User: The target is a peptidyl-prolyl cis-trans isomerase from Flavobacteriia, and the binder is a nanobody.

Target: MKNSLVLILLLVMFSCVNNKPRRPIAPKPSTTIFSYTTKELKKLNKVEDDKIKVLIENDSTRTYIKSQYGFWYTYEKQVNEELATPKESDVVEIKYNIKDLKDNLIYSEQELGLLTYKVDKEDFISGLQRGIKLMKTGETITFVLPSYTAFGITGDGNKIGINTSIKSTVTLLNIK

Starting nanobody: EVQLVESGGGLVQAGGSLRLSCVASGITFSLLNMAWYRQPPGNERDWVATIVLGLTSYADSVKGRFTVSRDNAKNTLYLQMNSLEPEDTATYYCWDGAKKIWGQGTLVTVSS

In silico complex, binder last:
Amino acid sequence: MKNSLVLILLLVMFSCVNNKPRRPIAPKPSTTIFSYTTKELKKLNKVEDDKIKVLIENDSTRTYIKSQYGFWYTYEKQVNEELATPKESDVVEIKYNIKDLKDNLIYSEQELGLLTYKVDKEDFISGLQRGIKLMKTGETITFVLPSYTAFGITGDGNKIGINTSIKSTVTLLNIK
Amino acid sequence: EVQLVESGGGLVQAGGSLRLSCVASGITFSLLNMAWYRQPPGNERDWVATIVLGLTSYADSVKGRFTVSRDNAKNTLYLQMNSLEPEDTATYYCWDGAKKIWGQGTLVTVSS
Repeated sequence: MKNSLVLILLLVMFSCVNNKPRRPIAPKPSTTIFSYTTKELKKLNKVEDDKIKVLIENDSTRTYIKSQYGFWYTYEKQVNEELATPKESDVVEIKYNIKDLKDNLIYSEQELGLLTYKVDKEDFISGLQRGIKLMKTGETITFVLPSYTAFGITGDGNKIGINTSIKSTVTLLNIK
Repeated sequence: EVQLVESGGGLVQAGGSLRLSCVASGITFSLLNMAWYRQPPGNERDWVATIVLGLTSYADSVKGRFTVSRDNAKNTLYLQMNSLEPEDTATYYCWDGAKKIWGQGTLVTVSS
């Protein structure tokens, strides 16, 4: 679930040297590989969770639900019928955006387009992989994702930075 | 209007490598939701790899051998194909999931 942590820990030890990774991009020559202990990681996650809890408590216009997976969500449009939710290997079509916690748009629905996604068989934003499985066709849910359920300590290599919490409003259009 | 043009296909021996390119023409875009598919002769089009927001996914048959990447400055999506097998013979297509646009395809033939 915390793909970015594992990646960083695996890069661990030894930029000493010598090596290789092909690494990308614009790091400095003396880059220290940053590693977290389990205890430090839990502390960082708690700080992020506490910030989200404050934001949620100050939002009197919505009712938020804490999931068992570490993210919160609120219904923008709820379907009350007893309908199936996505299961492993189902192919779903969604539309979605990505915003910061202040609701500023990072990626619009238009930019992202419709996503066709095979549940549990393709990699995607880990919090949304789990969140989509809560949805009935026709529902629209806003997810509030701590970084460890989103892009983690690496970001997306574009507009989403390291350790960034995001919101995503997702509509489940159909289960194929 | 945006068009996708694949290139880099050809004939290659088993065990060899090819790099496919998919160039997007038209207005600049960030290649946020892109995929590669392939259609073996006489068969349906099969998913190969996807890149969405920098997150990559691969079909089991190509994991570890194929790598998808992008260069937004050149509006180009790449598929690096290593350790090619005859079963990789197909016409390869790029797909822009945001705009719902297919490319024209490029043929890859892997001989034994």

What is the site like?

Model: Hydrophobic target residues, including Y107, L112, F124 and F151, lie alongside acidic E111 and D123. The binder approaches through CDR1 and CDR2. Numbering is sequential along each chain, with no antibody scheme. All structures and outcomes here are computed, not measured.

User: Is binding preserved, improved or reduced following the binder mutations L32G and L53Y?

Model: Predicted binding is greatly reduced. Binder L32 rests against target Y107, E111 and L112, and binder L53 against Y107, L112 and F151. The mutant cannot be placed reliably. Removing one leucine side chain and enlarging the other may both spoil the fit.

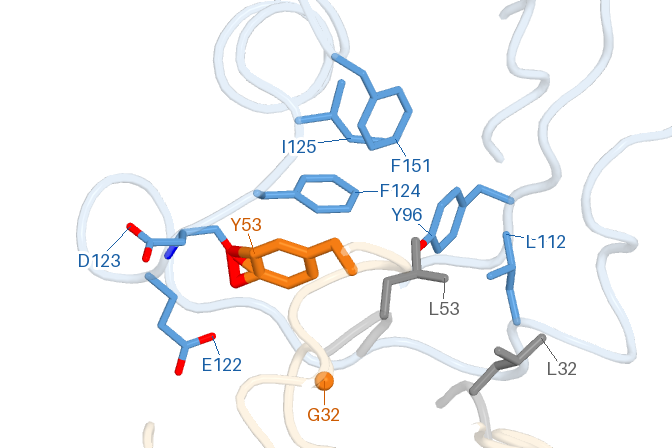
L32G and L53Y near target L112, F124 and F151, with old side chains gray, new ones orange and target residues blue. These views use one predicted model apiece and draw its polar contacts as dashes; the text follows the consensus of the predictions, so the two can differ.

User: Is F29D with L55I a gain-of-affinity change?

Model: Yes, predicted affinity improves, making this the running best. Isoleucine keeps leucine's contacts with target F124, I125 and F151 and adds D123, while binder V52 gains target L115. Position 29, previously without a lasting contact, now puts negative charge near target E111. That makes isoleucine's shape the likelier benefit, though neither mutation is isolated.

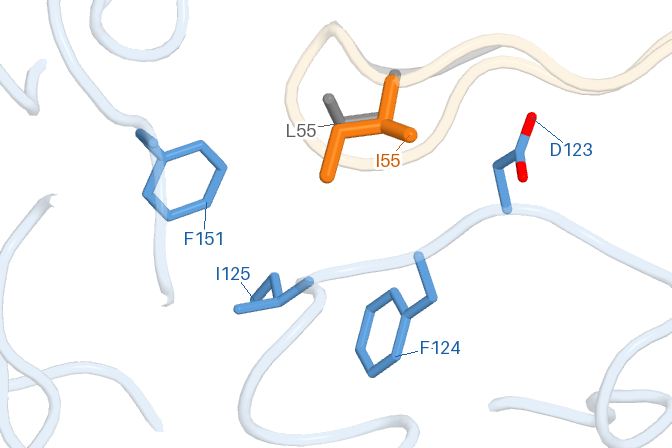
L55I beside target D123, F124, I125 and F151.

User: Comment on whether V52D with L53K favours or disfavours binding.

Model: The pair strongly disfavours predicted binding. Valine meets target L115 and F124, and leucine meets Y96, Y107, L112 and F151. No dependable complex emerges with the replacements, probably because burying charges against hydrophobic groups is costly.

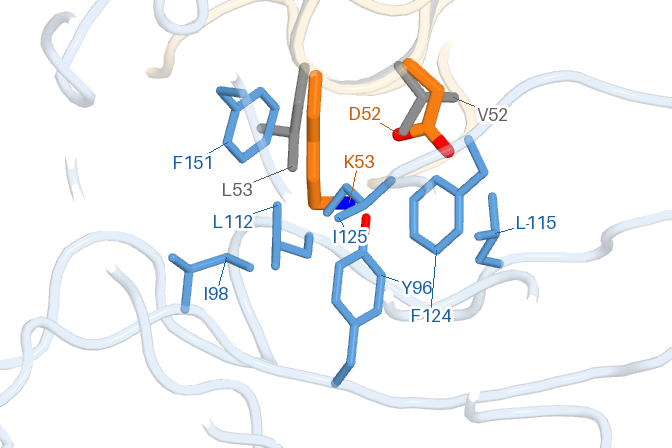
V52D and L53K overlaid on the earlier pose, near target L112, L115, F124 and F151.

User: Is the L53G, I55L mutant worth pursuing?

Model: No, it is predicted to bind far worse, and its placement is uncertain. Position 55 merely regains the leucine that meets target F124, I125 and F151 in the starting design, so suspicion falls on glycine emptying the hydrophobic patch around binder position 53.

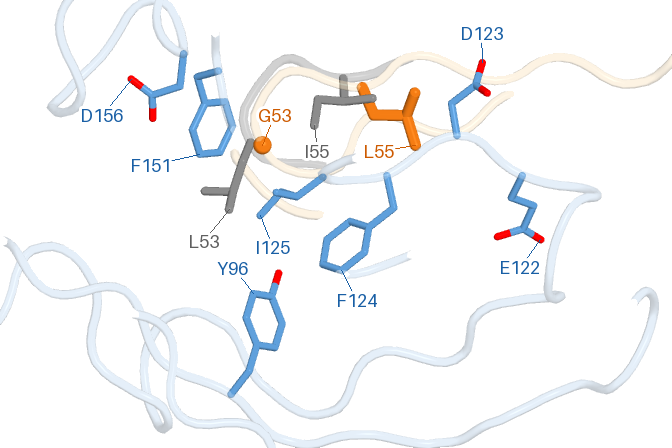
L53G and I55L overlaid on the earlier pose, near target Y96, F124 and F151.

User: How does binding fare following N33W and S57H?

Model: It drops sharply in the prediction. Binder N33 grazes target L112, L114 and L115, while binder S57 hydrogen-bonds to the target's D123 backbone. The mutant has no settled position, perhaps because the rings crowd these spots.

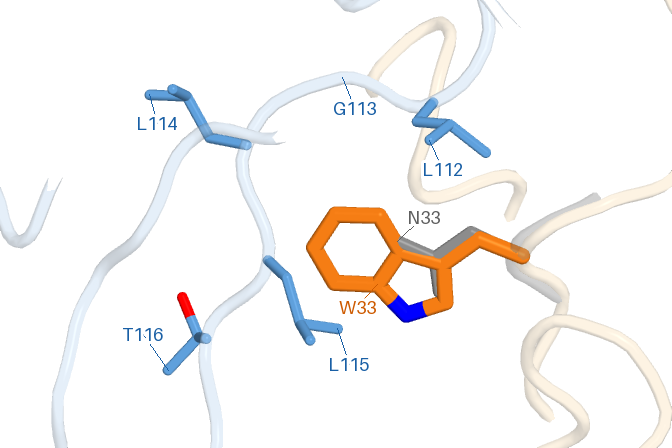
N33W overlaid on the earlier pose, near target L112, L114 and L115.

User: Is N33F alone a gain-of-affinity substitution?

Model: No, predicted affinity falls steeply. Asparagine's light contact with the target leucines gives way to an unreliable complex. Despite those hydrophobic neighbours, there seems to be too little room for a ring.

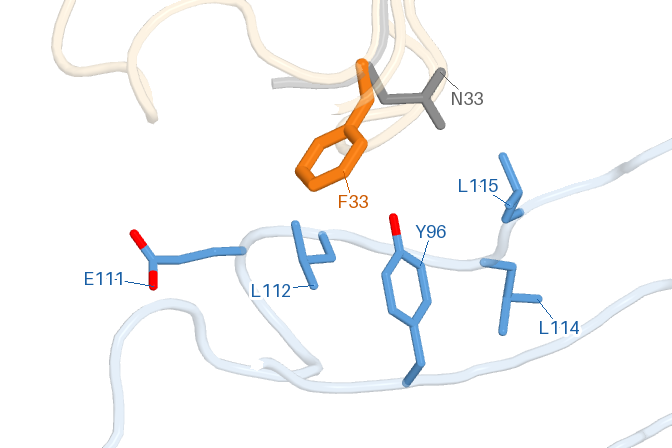
N33F overlaid on the earlier pose, near target L112, L114 and L115.

User: Do V52L and K99R favour or disfavour binding?

Model: They favour predicted binding, and both join the running best. Leucine keeps valine's partners, target L115 and F124, perhaps filling the space better. Position 99 has no persistent contact before or after, but binder K100 gains a hydrogen bond to the target's L114 backbone. Either mutation could be responsible.

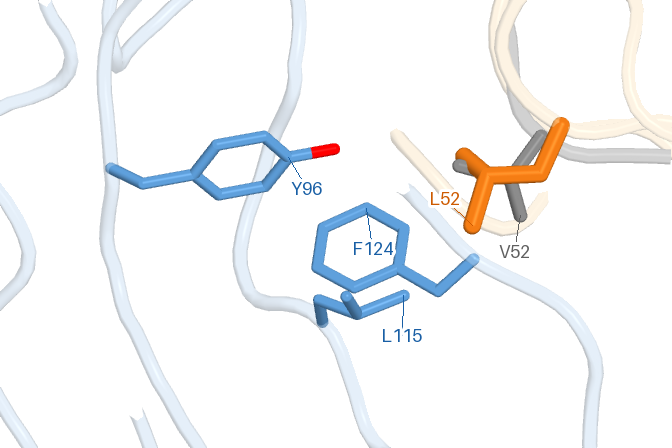
V52L beside target Y96, L115 and F124.

User: Is T56Y worth pursuing for binding?

Model: No, it is expected to bind worse. Tyrosine, like threonine, only brushes target D123. Binder S57 loses its hydrogen bond to that residue, which may outweigh new contacts from binder D29 to target E111 and binder L53 to target I98.

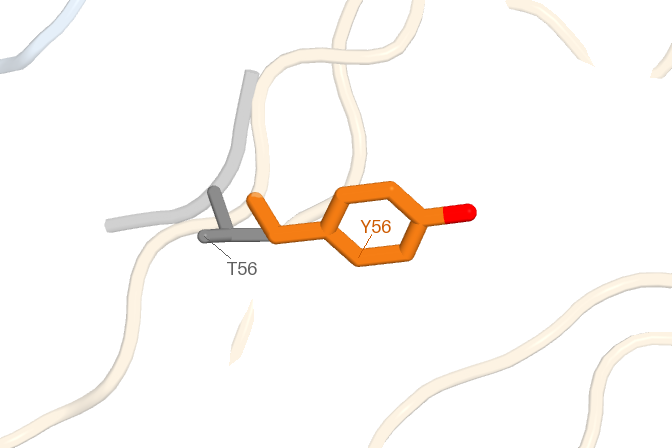
T56Y, with no target residue close enough to draw.

User: Do I55T and T56H preserve, improve or reduce binding?

Model: They reduce predicted binding. Threonine at 55 retains target D123 but gives up F124 and I125, suggesting that a small polar group covers this patch poorly. Histidine loses position 56's faint contact with target D123, and binder S57's hydrogen bond disappears. Gains elsewhere, including a bond from binder N72 to target N158, apparently cannot compensate.

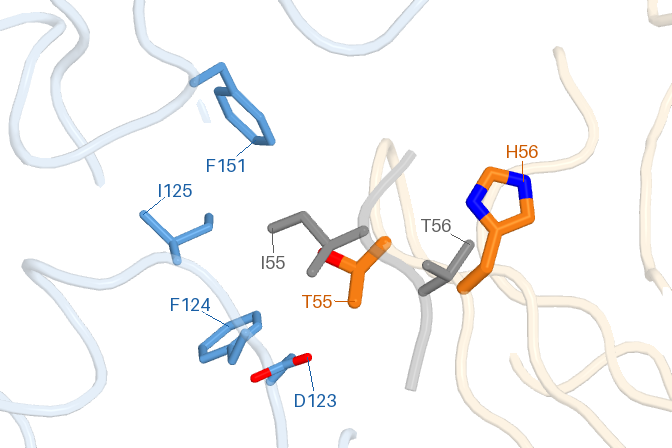
I55T and T56H near target D123, F124, I125 and F151.

User: Does L32P bring a gain in affinity?

Model: Yes, modelled affinity improves, and this becomes the running best. Proline keeps leucine's contacts with target Y107, E111 and L112. Binder D29 now leans on E111, and binder S30 hydrogen-bonds to it through both backbone and side chain, so proline's rigid ring may shape CDR1 favourably. In exchange, binder L52 loses target L115, and binder S57 and R70 lose bonds to the target backbone.

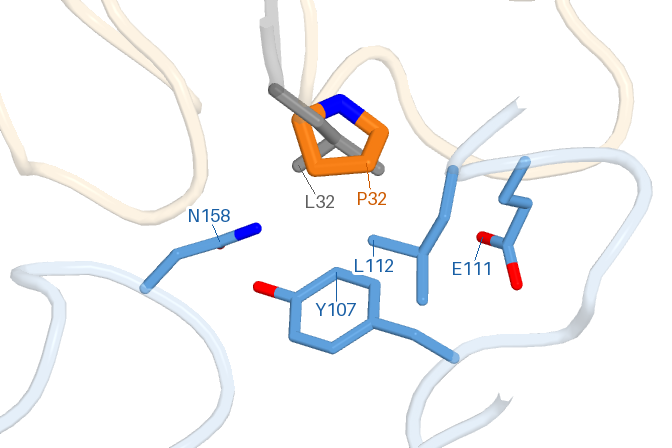
L32P beside target Y107, E111 and L112.

User: Comment on whether L53R favours binding.

Model: It heavily disfavours computed binding. Leucine nestles among target I98, Y107, L112 and F151, whereas the arginine mutant finds no convincing placement. A long, charged side chain probably suits this hydrophobic patch badly.

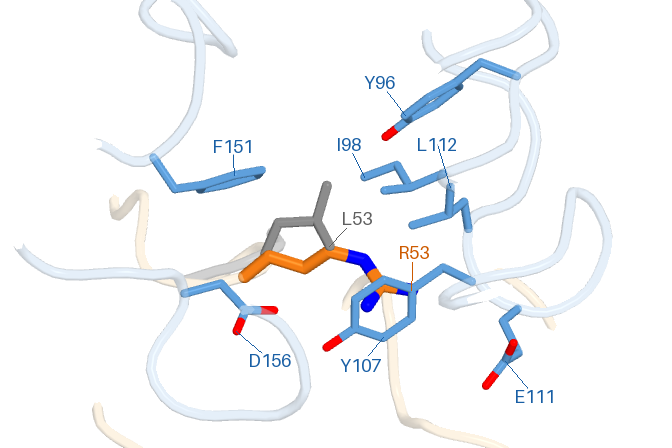
L53R overlaid on the earlier pose, near target I98, Y107, L112 and F151.

User: Is S30G worth taking forward?

Model: No, predicted binding is weaker. Serine's hydrogen bonds to target E111 vanish, and binder A98 loses contact with target E111 and L112. Glycine removes the hydroxyl and may also loosen the loop.

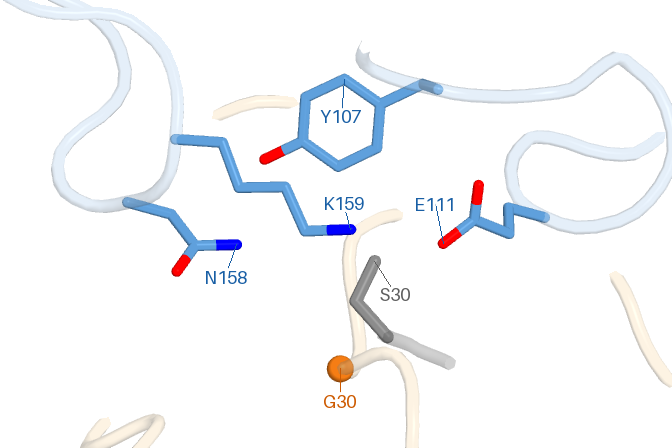
S30G near target Y107, E111 and N158.

User: What happens to binding following D29E and N33Y?

Model: It is predicted to be much reduced. Binder D29 lies against target E111, and binder N33 now hydrogen-bonds to the target's L112 backbone. The mutant has no trustworthy arrangement. Tyrosine is the likelier cause, given the other aromatics at 33, though glutamate could add repulsion.

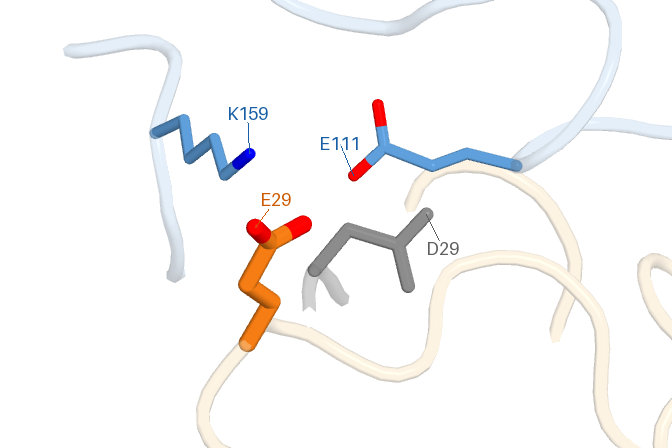
D29E overlaid on the earlier pose, near target E111 and K159.

User: Do L52I and A98S increase affinity?

Model: No, expected affinity is far lower. Position 52 loses target F124, and position 98 trades target E111 and L112 for a glancing contact with I153. The binder shifts, also losing contacts at S30, N33 and L53. Altered branching or added polarity could be responsible.

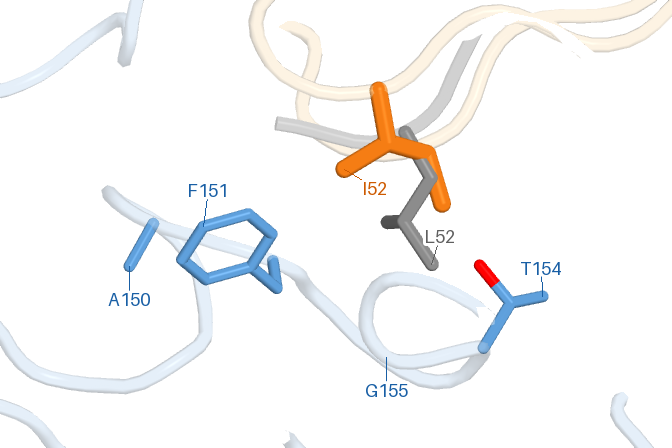
L52I near target A150, F151 and T154, with the old binder overlaid on the new pose.

User: Do P32A and N33S favour or disfavour binding?

Model: They strongly disfavour modelled binding. Alanine retains only Y107 of proline's target partners, and serine skims target L112 without asparagine's hydrogen bond. The binder shifts, gaining bonds through its R70 and N72, but the smaller side chains seem to anchor CDR1 poorly.

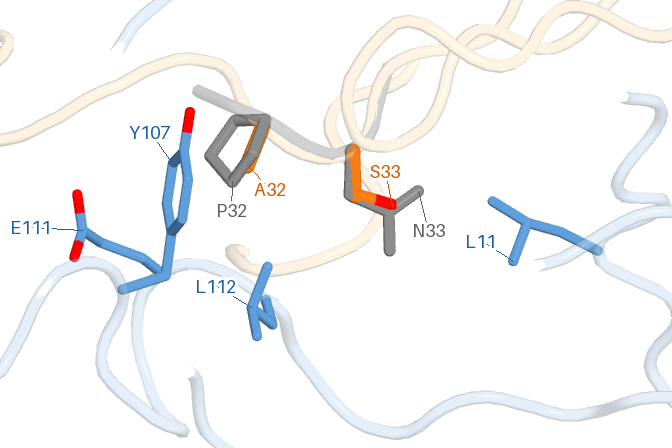
P32A and N33S near target Y107, E111 and L112, with the old binder overlaid on the new pose.

User: Is the D29N, P32W mutant worth pursuing?

Model: No, it is predicted to bind much worse. The binder sits differently: position 32 leaves target Y107, E111 and L112 for F124, I125 and F151, while position 29 leaves E111 and just reaches D123. Tryptophan may be too large for proline's place.

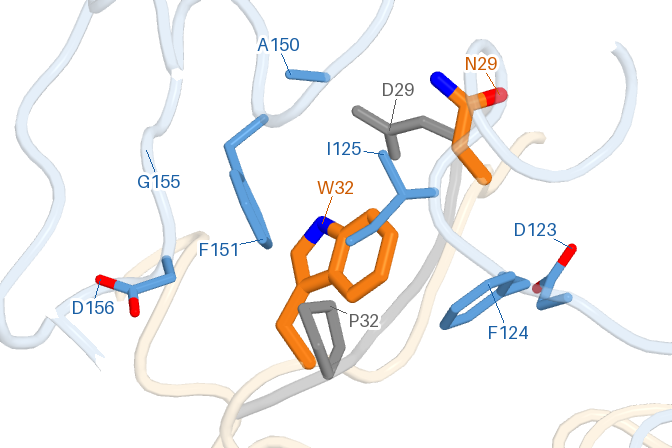
D29N and P32W near target D123, F124 and F151, with the old binder overlaid on the new pose.

User: Which design is best overall?

Model: The one carrying F29D, L32P, V52L, L55I and K99R. It is predicted to bind far better than the start, with a confidently modelled interface.

Final nanobody: EVQLVESGGGLVQAGGSLRLSCVASGITDSLPNMAWYRQPPGNERDWVATILLGITSYADSVKGRFTVSRDNAKNTLYLQMNSLEPEDTATYYCWDGARKIWGQGTLVTVSS

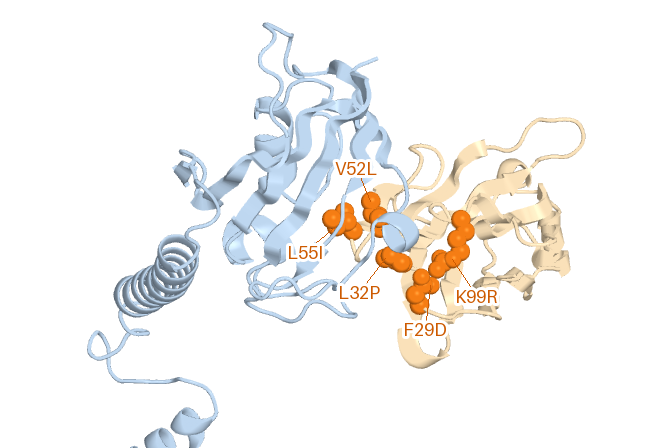
The final complex, with the target pale blue, the binder pale orange and side chains that differ from the start as orange spheres.

User: What does this target want from a binder?

Model: The predictions favour aliphatic side chains in CDR2: leucine at 53 against target I98, Y107, L112 and F151, leucine at 52 against F124, and isoleucine at 55 against D123 and F124. In CDR1, they favour proline at 32 against target Y107, E111 and L112, serine at 30 bonding to E111, and asparagine at 33 bonding to the L112 backbone. Binder A98 adds contact with target E111 and L112, and framework N72 with target G157 and N158. The separate value of binder D29 and R99 is unknown.

The predictions argue against aromatics at 33 or 56, glycine at 30 and positive charge at 53. With less certainty, because the mutations come in pairs, they also discourage charge or isoleucine at 52, a polar residue at 55, and very small or bulky residues at 32 or 53.